User: What surface does this nanobody cover on its target, a DUF4142 domain-containing protein from Paucibacter aquatile?

Target: MLLRHLAALSSLAWALSSAASESVSGVAPQAIECARAKYQRHVRAQQQWQHGLAALIVRTDGQYKDLAAEQLRQQLRNIEINQLVVEHLLNRKTAVLMLDARPTNEWPDLLDRKEQAALLASSSRYAELSAQSRAERQAAASAGRSSNSEALGALVRGFSTTSPAYQALLAELSATLAELRQPGCAWQNPRR

Starting nanobody: QVQLVESGGGSVQAGGSLRLSCAASGYTRIIKIMGWFRQAPGKEREGVAALYTSDGTTYYADSVKGRFTVSLDNAKNTVYLQMNSLKPEDTALYYCAASRSNNWWVLSPEQYDYWGQGTQVTVSA

Structure prediction before any mutation:
Amino acid sequence: MLLRHLAALSSLAWALSSAASESVSGVAPQAIECARAKYQRHVRAQQQWQHGLAALIVRTDGQYKDLAAEQLRQQLRNIEINQLVVEHLLNRKTAVLMLDARPTNEWPDLLDRKEQAALLASSSRYAELSAQSRAERQAAASAGRSSNSEALGALVRGFSTTSPAYQALLAELSATLAELRQPGCAWQNPRR
Amino acid sequence: QVQLVESGGGSVQAGGSLRLSCAASGYTRIIKIMGWFRQAPGKEREGVAALYTSDGTTYYADSVKGRFTVSLDNAKNTVYLQMNSLKPEDTALYYCAASRSNNWWVLSPEQYDYWGQGTQVTVSA
Repeated sequence: MLLRHLAALSSLAWALSSAASESVSGVAPQAIECARAKYQRHVRAQQQWQHGLAALIVRTDGQYKDLAAEQLRQQLRNIEINQLVVEHLLNRKTAVLMLDARPTNEWPDLLDRKEQAALLASSSRYAELSAQSRAERQAAASAGRSSNSEALGALVRGFSTTSPAYQALLAELSATLAELRQPGCAWQNPRR
Repeated sequence: QVQLVESGGGSVQAGGSLRLSCAASGYTRIIKIMGWFRQAPGKEREGVAALYTSDGTTYYADSVKGRFTVSLDNAKNTVYLQMNSLKPEDTALYYCAASRSNNWWVLSPEQYDYWGQGTQVTVSA
């Protein structure tokens, strides 16, 4: 261990290295829990949005009941997949610095190929949900449901100008996401 | 960020063929779906074809099924639209699009995050 009187040699910065690790280099312990709580709120808001949208579709035109149920299941699965991705990233301490700088809807995008392989190997739930998504895409493609998808898409596009209920659902989601966009979970780390 | 650049548009007689290309660059590993859309004057933008990047599953609008083929070259991050047996009603500005999200509404433009500037296809009678 170098001596404390390295002051004349700018050694304060160097004294570090390994030894200065705990107090100056780490991610604040509460930063990880803050980010986890923030993403749990994101997940809840996305789930509420998807349930509300599906109910509005069925209420507006019951011929889409089965397609709306299929879309709801797929979107809820995508939300769970994204939650597993983000939880995996949060277990990598350095990811909090990158995540807190971004809107919560972008957090899953930080999963790179290496981390995806690690997640696939370590989480049977992630592997299962990913396989279900692939199987459902293949089934839908084989069934030729693209024309029904187009009609349902057109219905939903019309809601933005015709449905006060849709506008209320969207405003609620947008307000929650705007609150979650505020940085503050990584306040113990250097700013970029 | 992801950038998309289309090419291959032009003019052709009815019954002819064209091949559109869309080169993706930037942070392309986040792309889950590549799509082709078109917009004729006075009409809404409509989905033409789409492809899942993970397994190559493809979708087509009923109006182009059997005539158009979408494909992906992963090494070049380039998606293609082979358009055969072209009709005058295929005349439109064609857009390449990419989505960060897995969903099955792949012919709905609202599901796409990144867009090219478009390439014109004109099919004369």

Advisor: A mostly helical face: CDR1 lies near target D109, CDR2 near R137, and CDR3 spans Q71 to R157. Nanobody numbering is simply sequential. Every structure and binding effect here is computed, not measured in a laboratory.

User: Does Y52K+L107R bind less well than the starting design?

Advisor: Yes, far less well, the prediction says. Binder Y52 lies against target R137, and L107 grazes S146 and E150. The variant cannot be placed reliably, so repulsion between lysine and R137 is only a guess. The start remains the working design.

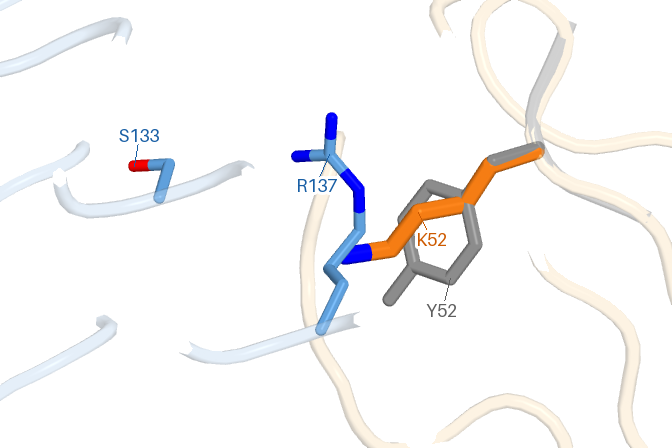
Y52K, overlaid on the earlier pose, near target S133 and R137, with the old side chain gray, the new orange and target residues blue. These views use one predicted model apiece and draw its polar contacts as dashes; the text counts only contacts that most of the models share.

User: If we make Y27F+T57I, do we lose affinity?

Advisor: No, predicted affinity rises, and both replacements stay. In CDR2, isoleucine keeps threonine's contact with target R137 and adds Q138, perhaps by covering their nonpolar stems. Binder F27 still only brushes target D109.

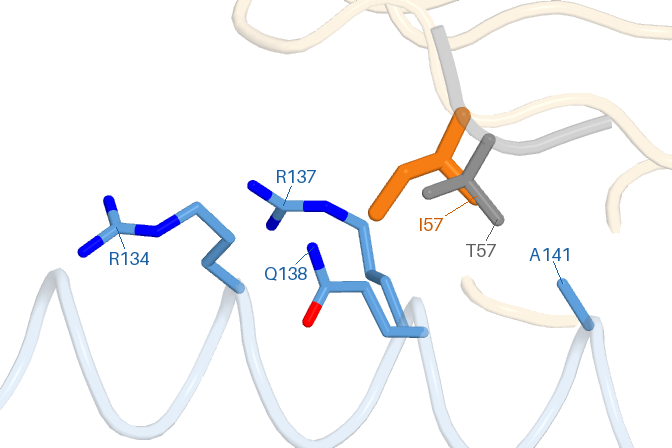
T57I with target R134, R137, Q138 and A141.

User: With I30S+Y52F+P109Q+E110I, would the binder hold more firmly?

Advisor: Yes, more firmly as modelled, so all four carry forward. Binder position 110 trades a salt bridge to target R157 for nonpolar contact with V156. The other three keep their partners, while binder K32 gains a salt bridge to target D109. Credit cannot be divided.

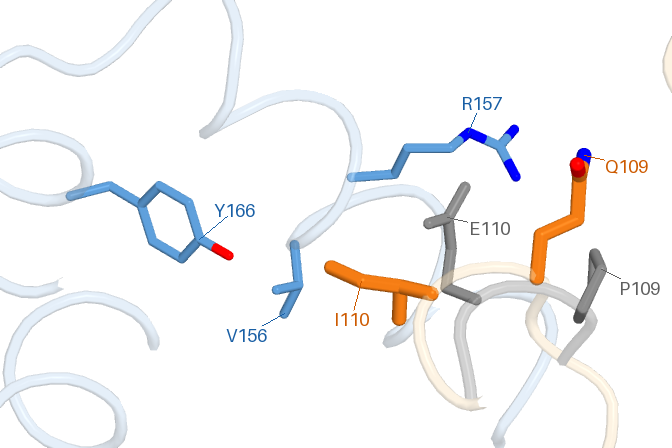
E110I and P109Q with target V156, R157 and Y166.

User: Does S54G+R100K bind less well than the working design?

Advisor: Yes, it is predicted to bind less well and is dropped. Binder R100 forms a salt bridge with target D109 and a hydrogen bond to N105's backbone. Lysine makes neither, suggesting charge alone is insufficient. Glycine also loses serine's light touch on target R137.

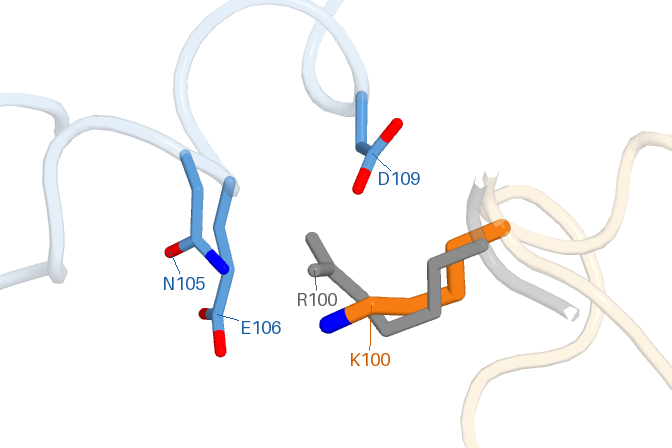
R100K with target N105, E106 and D109.

User: Does S99A+W104M cost affinity?

Advisor: No, computed affinity improves, and both are kept. Binder position 99 makes no lasting contact either way. Methionine gives up tryptophan's hydrogen bond to target Q74 but rests against Q74 and R137, while binder W105 reaches target G153. A flexible chain may fit better here.

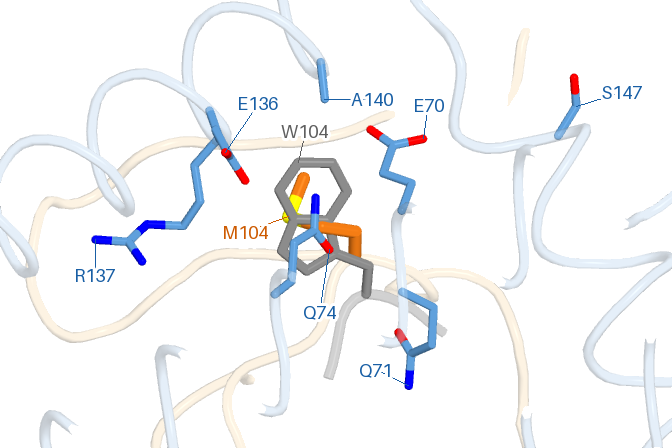
W104M with target Q74, R137 and their neighbours.

User: Would S30T+K32R+Y59V+I110L tighten the grip?

Advisor: No, the predicted grip is far looser, so we discard it. Valine lacks binder Y59's hydrogen bond to target R137's backbone, leucine loses isoleucine's contact with target G153, and the binder shifts. T30 and R32 both engage target D109, apparently without compensating.

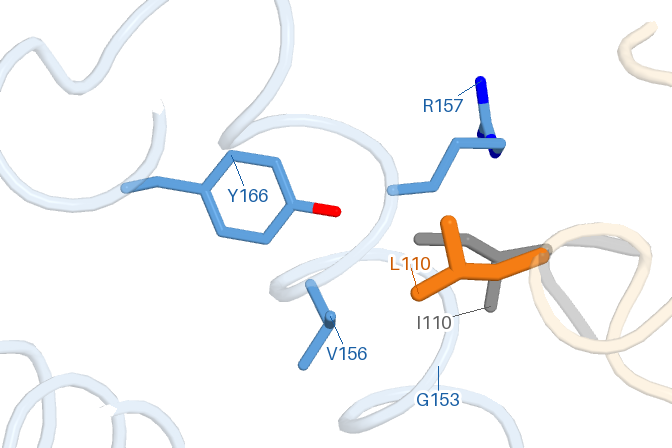
I110L with target G153, V156, R157 and Y166.

User: Is F52E+M104L a weaker binder?

Advisor: Yes, much weaker in the prediction, and neither stays. Glutamate adds a salt bridge to target R137, but leucine loses methionine's contact with that arginine, and binder Y59's hydrogen bond disappears. R137 may prefer a neighbouring ring to another charge.

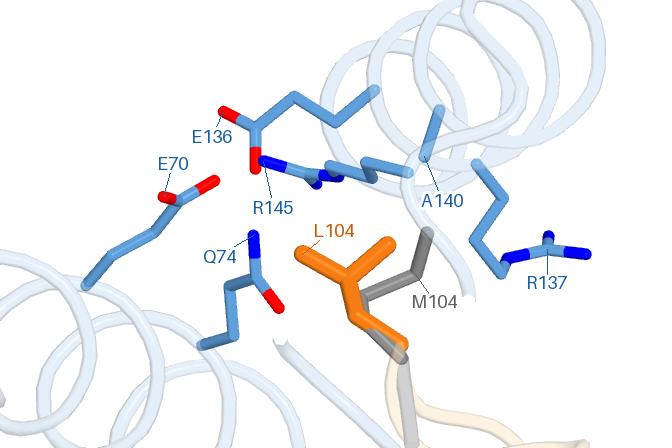
M104L with target E70, Q74, R137 and their neighbours.

User: Do we lose affinity with T58F+Y59L?

Advisor: Yes, modelled affinity falls, so the working design stands. Binder position 58 skims target A141 either way. Leucine still covers target A140 and A141, but lacks tyrosine's ring and its hydrogen bond to R137; either could matter.

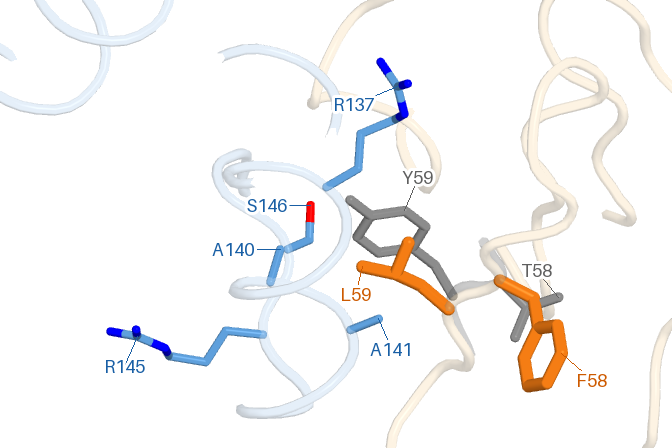
Y59L and T58F with target R137, A140, A141, R145 and S146.

User: Would I57L+N102W hold the target more firmly?

Advisor: No, far less firmly by prediction, and it is set aside. Leucine keeps isoleucine's partners. Tryptophan in CDR3 reaches target Q74, R137 and A140, but the backbone hydrogen bond to Q75 goes and the binder moves, possibly to accommodate the bulk.

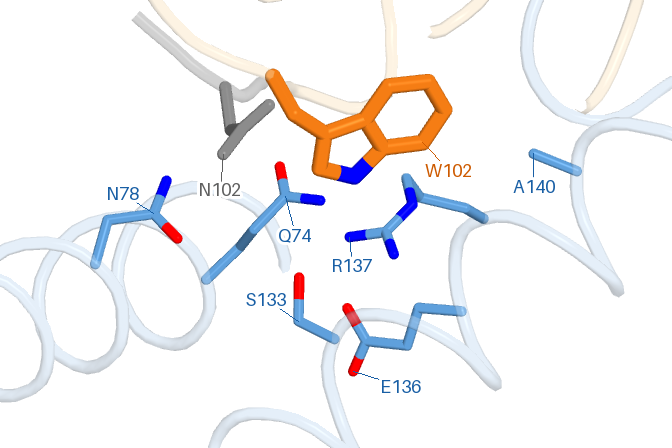
N102W with target Q74, N78, R137, A140 and their neighbours.

User: Does S30I+F52Q bind less well?

Advisor: Yes, predicted binding is far poorer, so both are rejected. Binder I30 still meets target D109, and glutamine adds a hydrogen bond to R137. Yet the pose changes, breaking binder K32's salt bridge and Y59's hydrogen bond. The ring at 52 may help seat the binder.

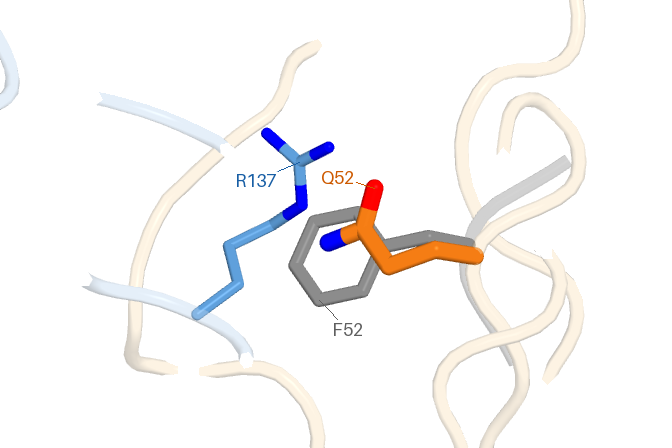
F52Q with target R137.

User: If we make K32R+Y59F, does affinity drop?

Advisor: No, it is expected to rise, and this becomes the working design. Arginine preserves the salt bridge to target D109. Phenylalanine forfeits tyrosine's hydrogen bond but lies across target R137, A140, A141 and S146. That suggests the valine and leucine variants missed the ring more than the hydroxyl.

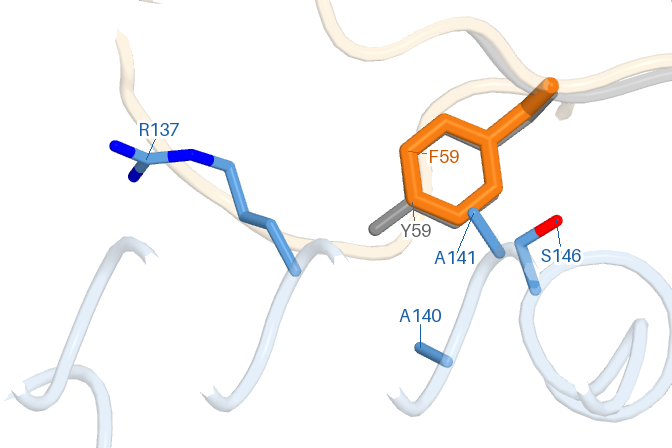
Y59F with target R137, A140, A141 and S146.

User: Would F52W+Y112F give a firmer hold?

Advisor: No, the computed hold is much weaker, and we keep neither. Binder position 112 has no stable contact either way. Tryptophan still meets target R137, but binder M104 and W105 lose touch with target R137 and G153, respectively. The larger ring may be too big.

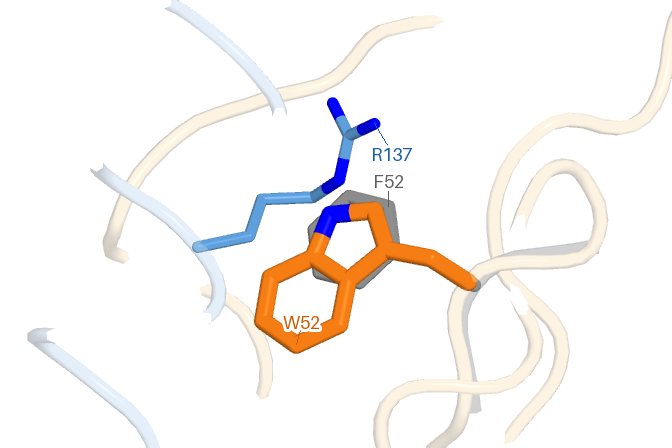
F52W with target R137.

User: Does R29G+S30G+R100T+S108Q bind less well?

Advisor: Yes, far less well as modelled, so it goes no further. The glycines surrender CDR1's close contacts with target W14, D109 and D112, and threonine loses binder R100's salt bridge to D109. Glutamine merely skims the helix around target E150. Stripping the acidic patch of partners probably hurts.

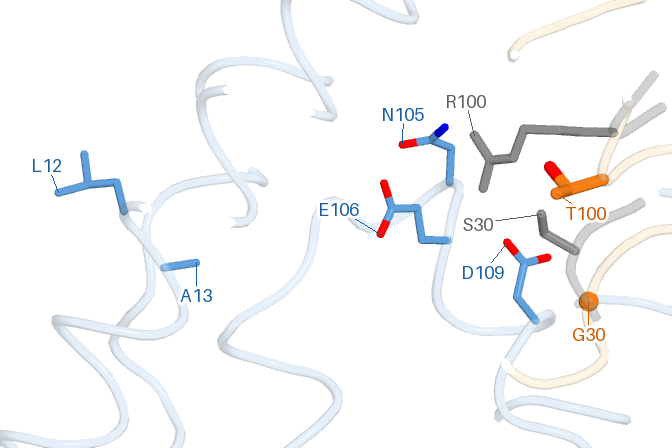
R100T and S30G with target L12, A13, N105, E106 and D109.

User: Does I110Y+Y112W cost affinity?

Advisor: Yes, predicted affinity falls, and the working design is unchanged. Tyrosine keeps target R157 but exchanges V156 for G153 and A154, and the binder shifts. Isoleucine's compact shape may suit this spot better. Binder position 112 stays out of contact.

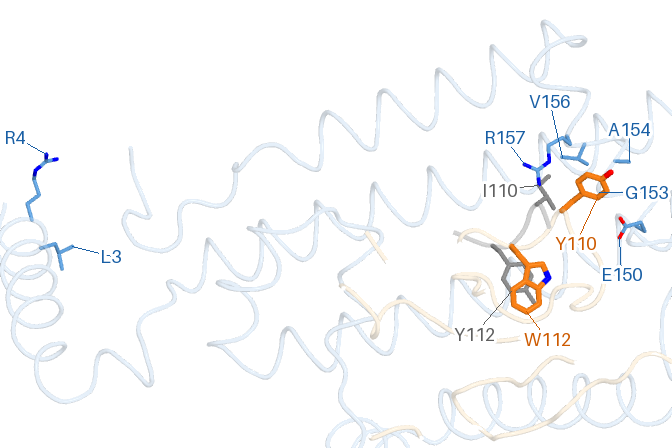
I110Y and Y112W with target G153, A154, V156, R157 and their neighbours.

User: With T58A+F59Y, would the binder hold more firmly?

Advisor: Yes, the prediction is firmer, and both carry forward. Tyrosine restores the hydrogen bond to target R137's backbone, alanine only grazes A141, and binder F27 gains target R102 and L110. Both directions of this swap accompany gains, so the hydroxyl's worth is unsettled.

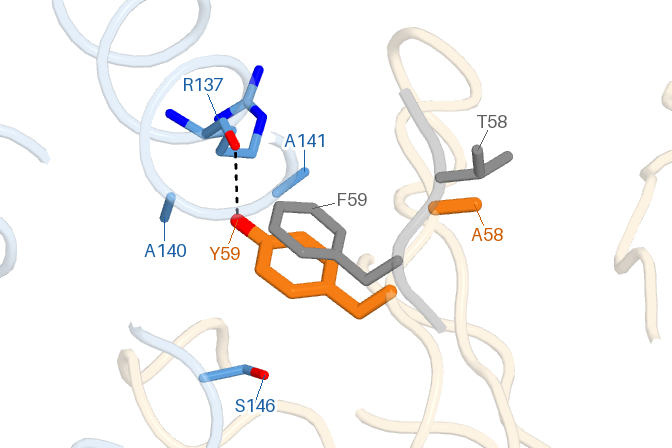
F59Y and T58A with target R137, A140, A141 and S146.

User: Is R32K+N102G a weaker binder?

Advisor: Yes, much weaker by computation, so it is dropped. Lysine retains the salt bridge to target D109. Glycine keeps only a backbone hydrogen bond to target N78, losing Q75, and binder N103 releases target Q71. Added flexibility may loosen CDR3.

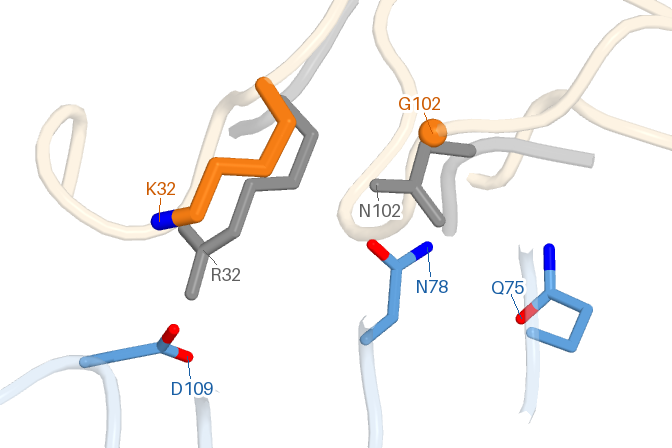
N102G and R32K with target Q75, N78 and D109.

User: Which design comes out best, and what does this target want?

Advisor: The working design from the T58A+F59Y round, predicted to bind far better than the start, with a confidently modelled interface.

Its sequence: QVQLVESGGGSVQAGGSLRLSCAASGFTRSIRIMGWFRQAPGKEREGVAALFTSDGIAYYADSVKGRFTVSLDNAKNTVYLQMNSLKPEDTALYYCAAARSNNMWVLSQIQYDYWGQGTQVTVSA

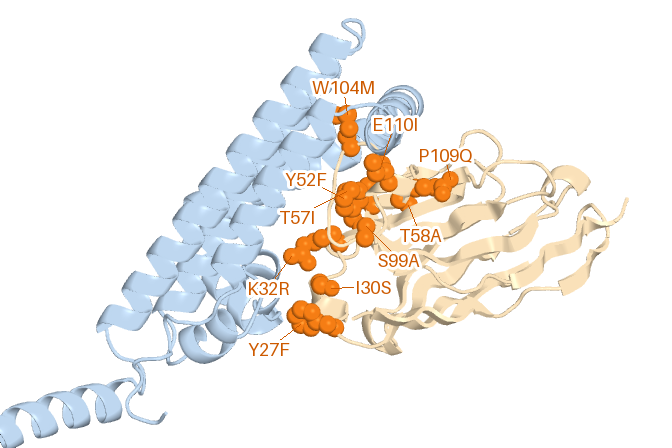
The final complex, target pale blue and binder pale orange, with side chains that differ from the start as orange spheres.

Around target R137, the predictions favor binder F52, a tyrosine or phenylalanine at 59, nonpolar I57 and the salt-bridging D55. Near target D109, they favor binder F27, a positive charge at 32 and arginine at 100, although R100 is not among the final contacts.

In CDR3, they favor polar N102 beside target Q75 and N78, flexible M104 and aromatic W105 near Q71, and compact I110 against V156 and R157. Binder residues 106 to 108 add backbone hydrogen bonds to target E150.

They disfavor charged, amide or oversized side chains at binder position 52, aliphatic ones at 59, glycine or tryptophan at 102, and leucine or tyrosine at 110. Because replacements always come in groups, each preference remains an inference.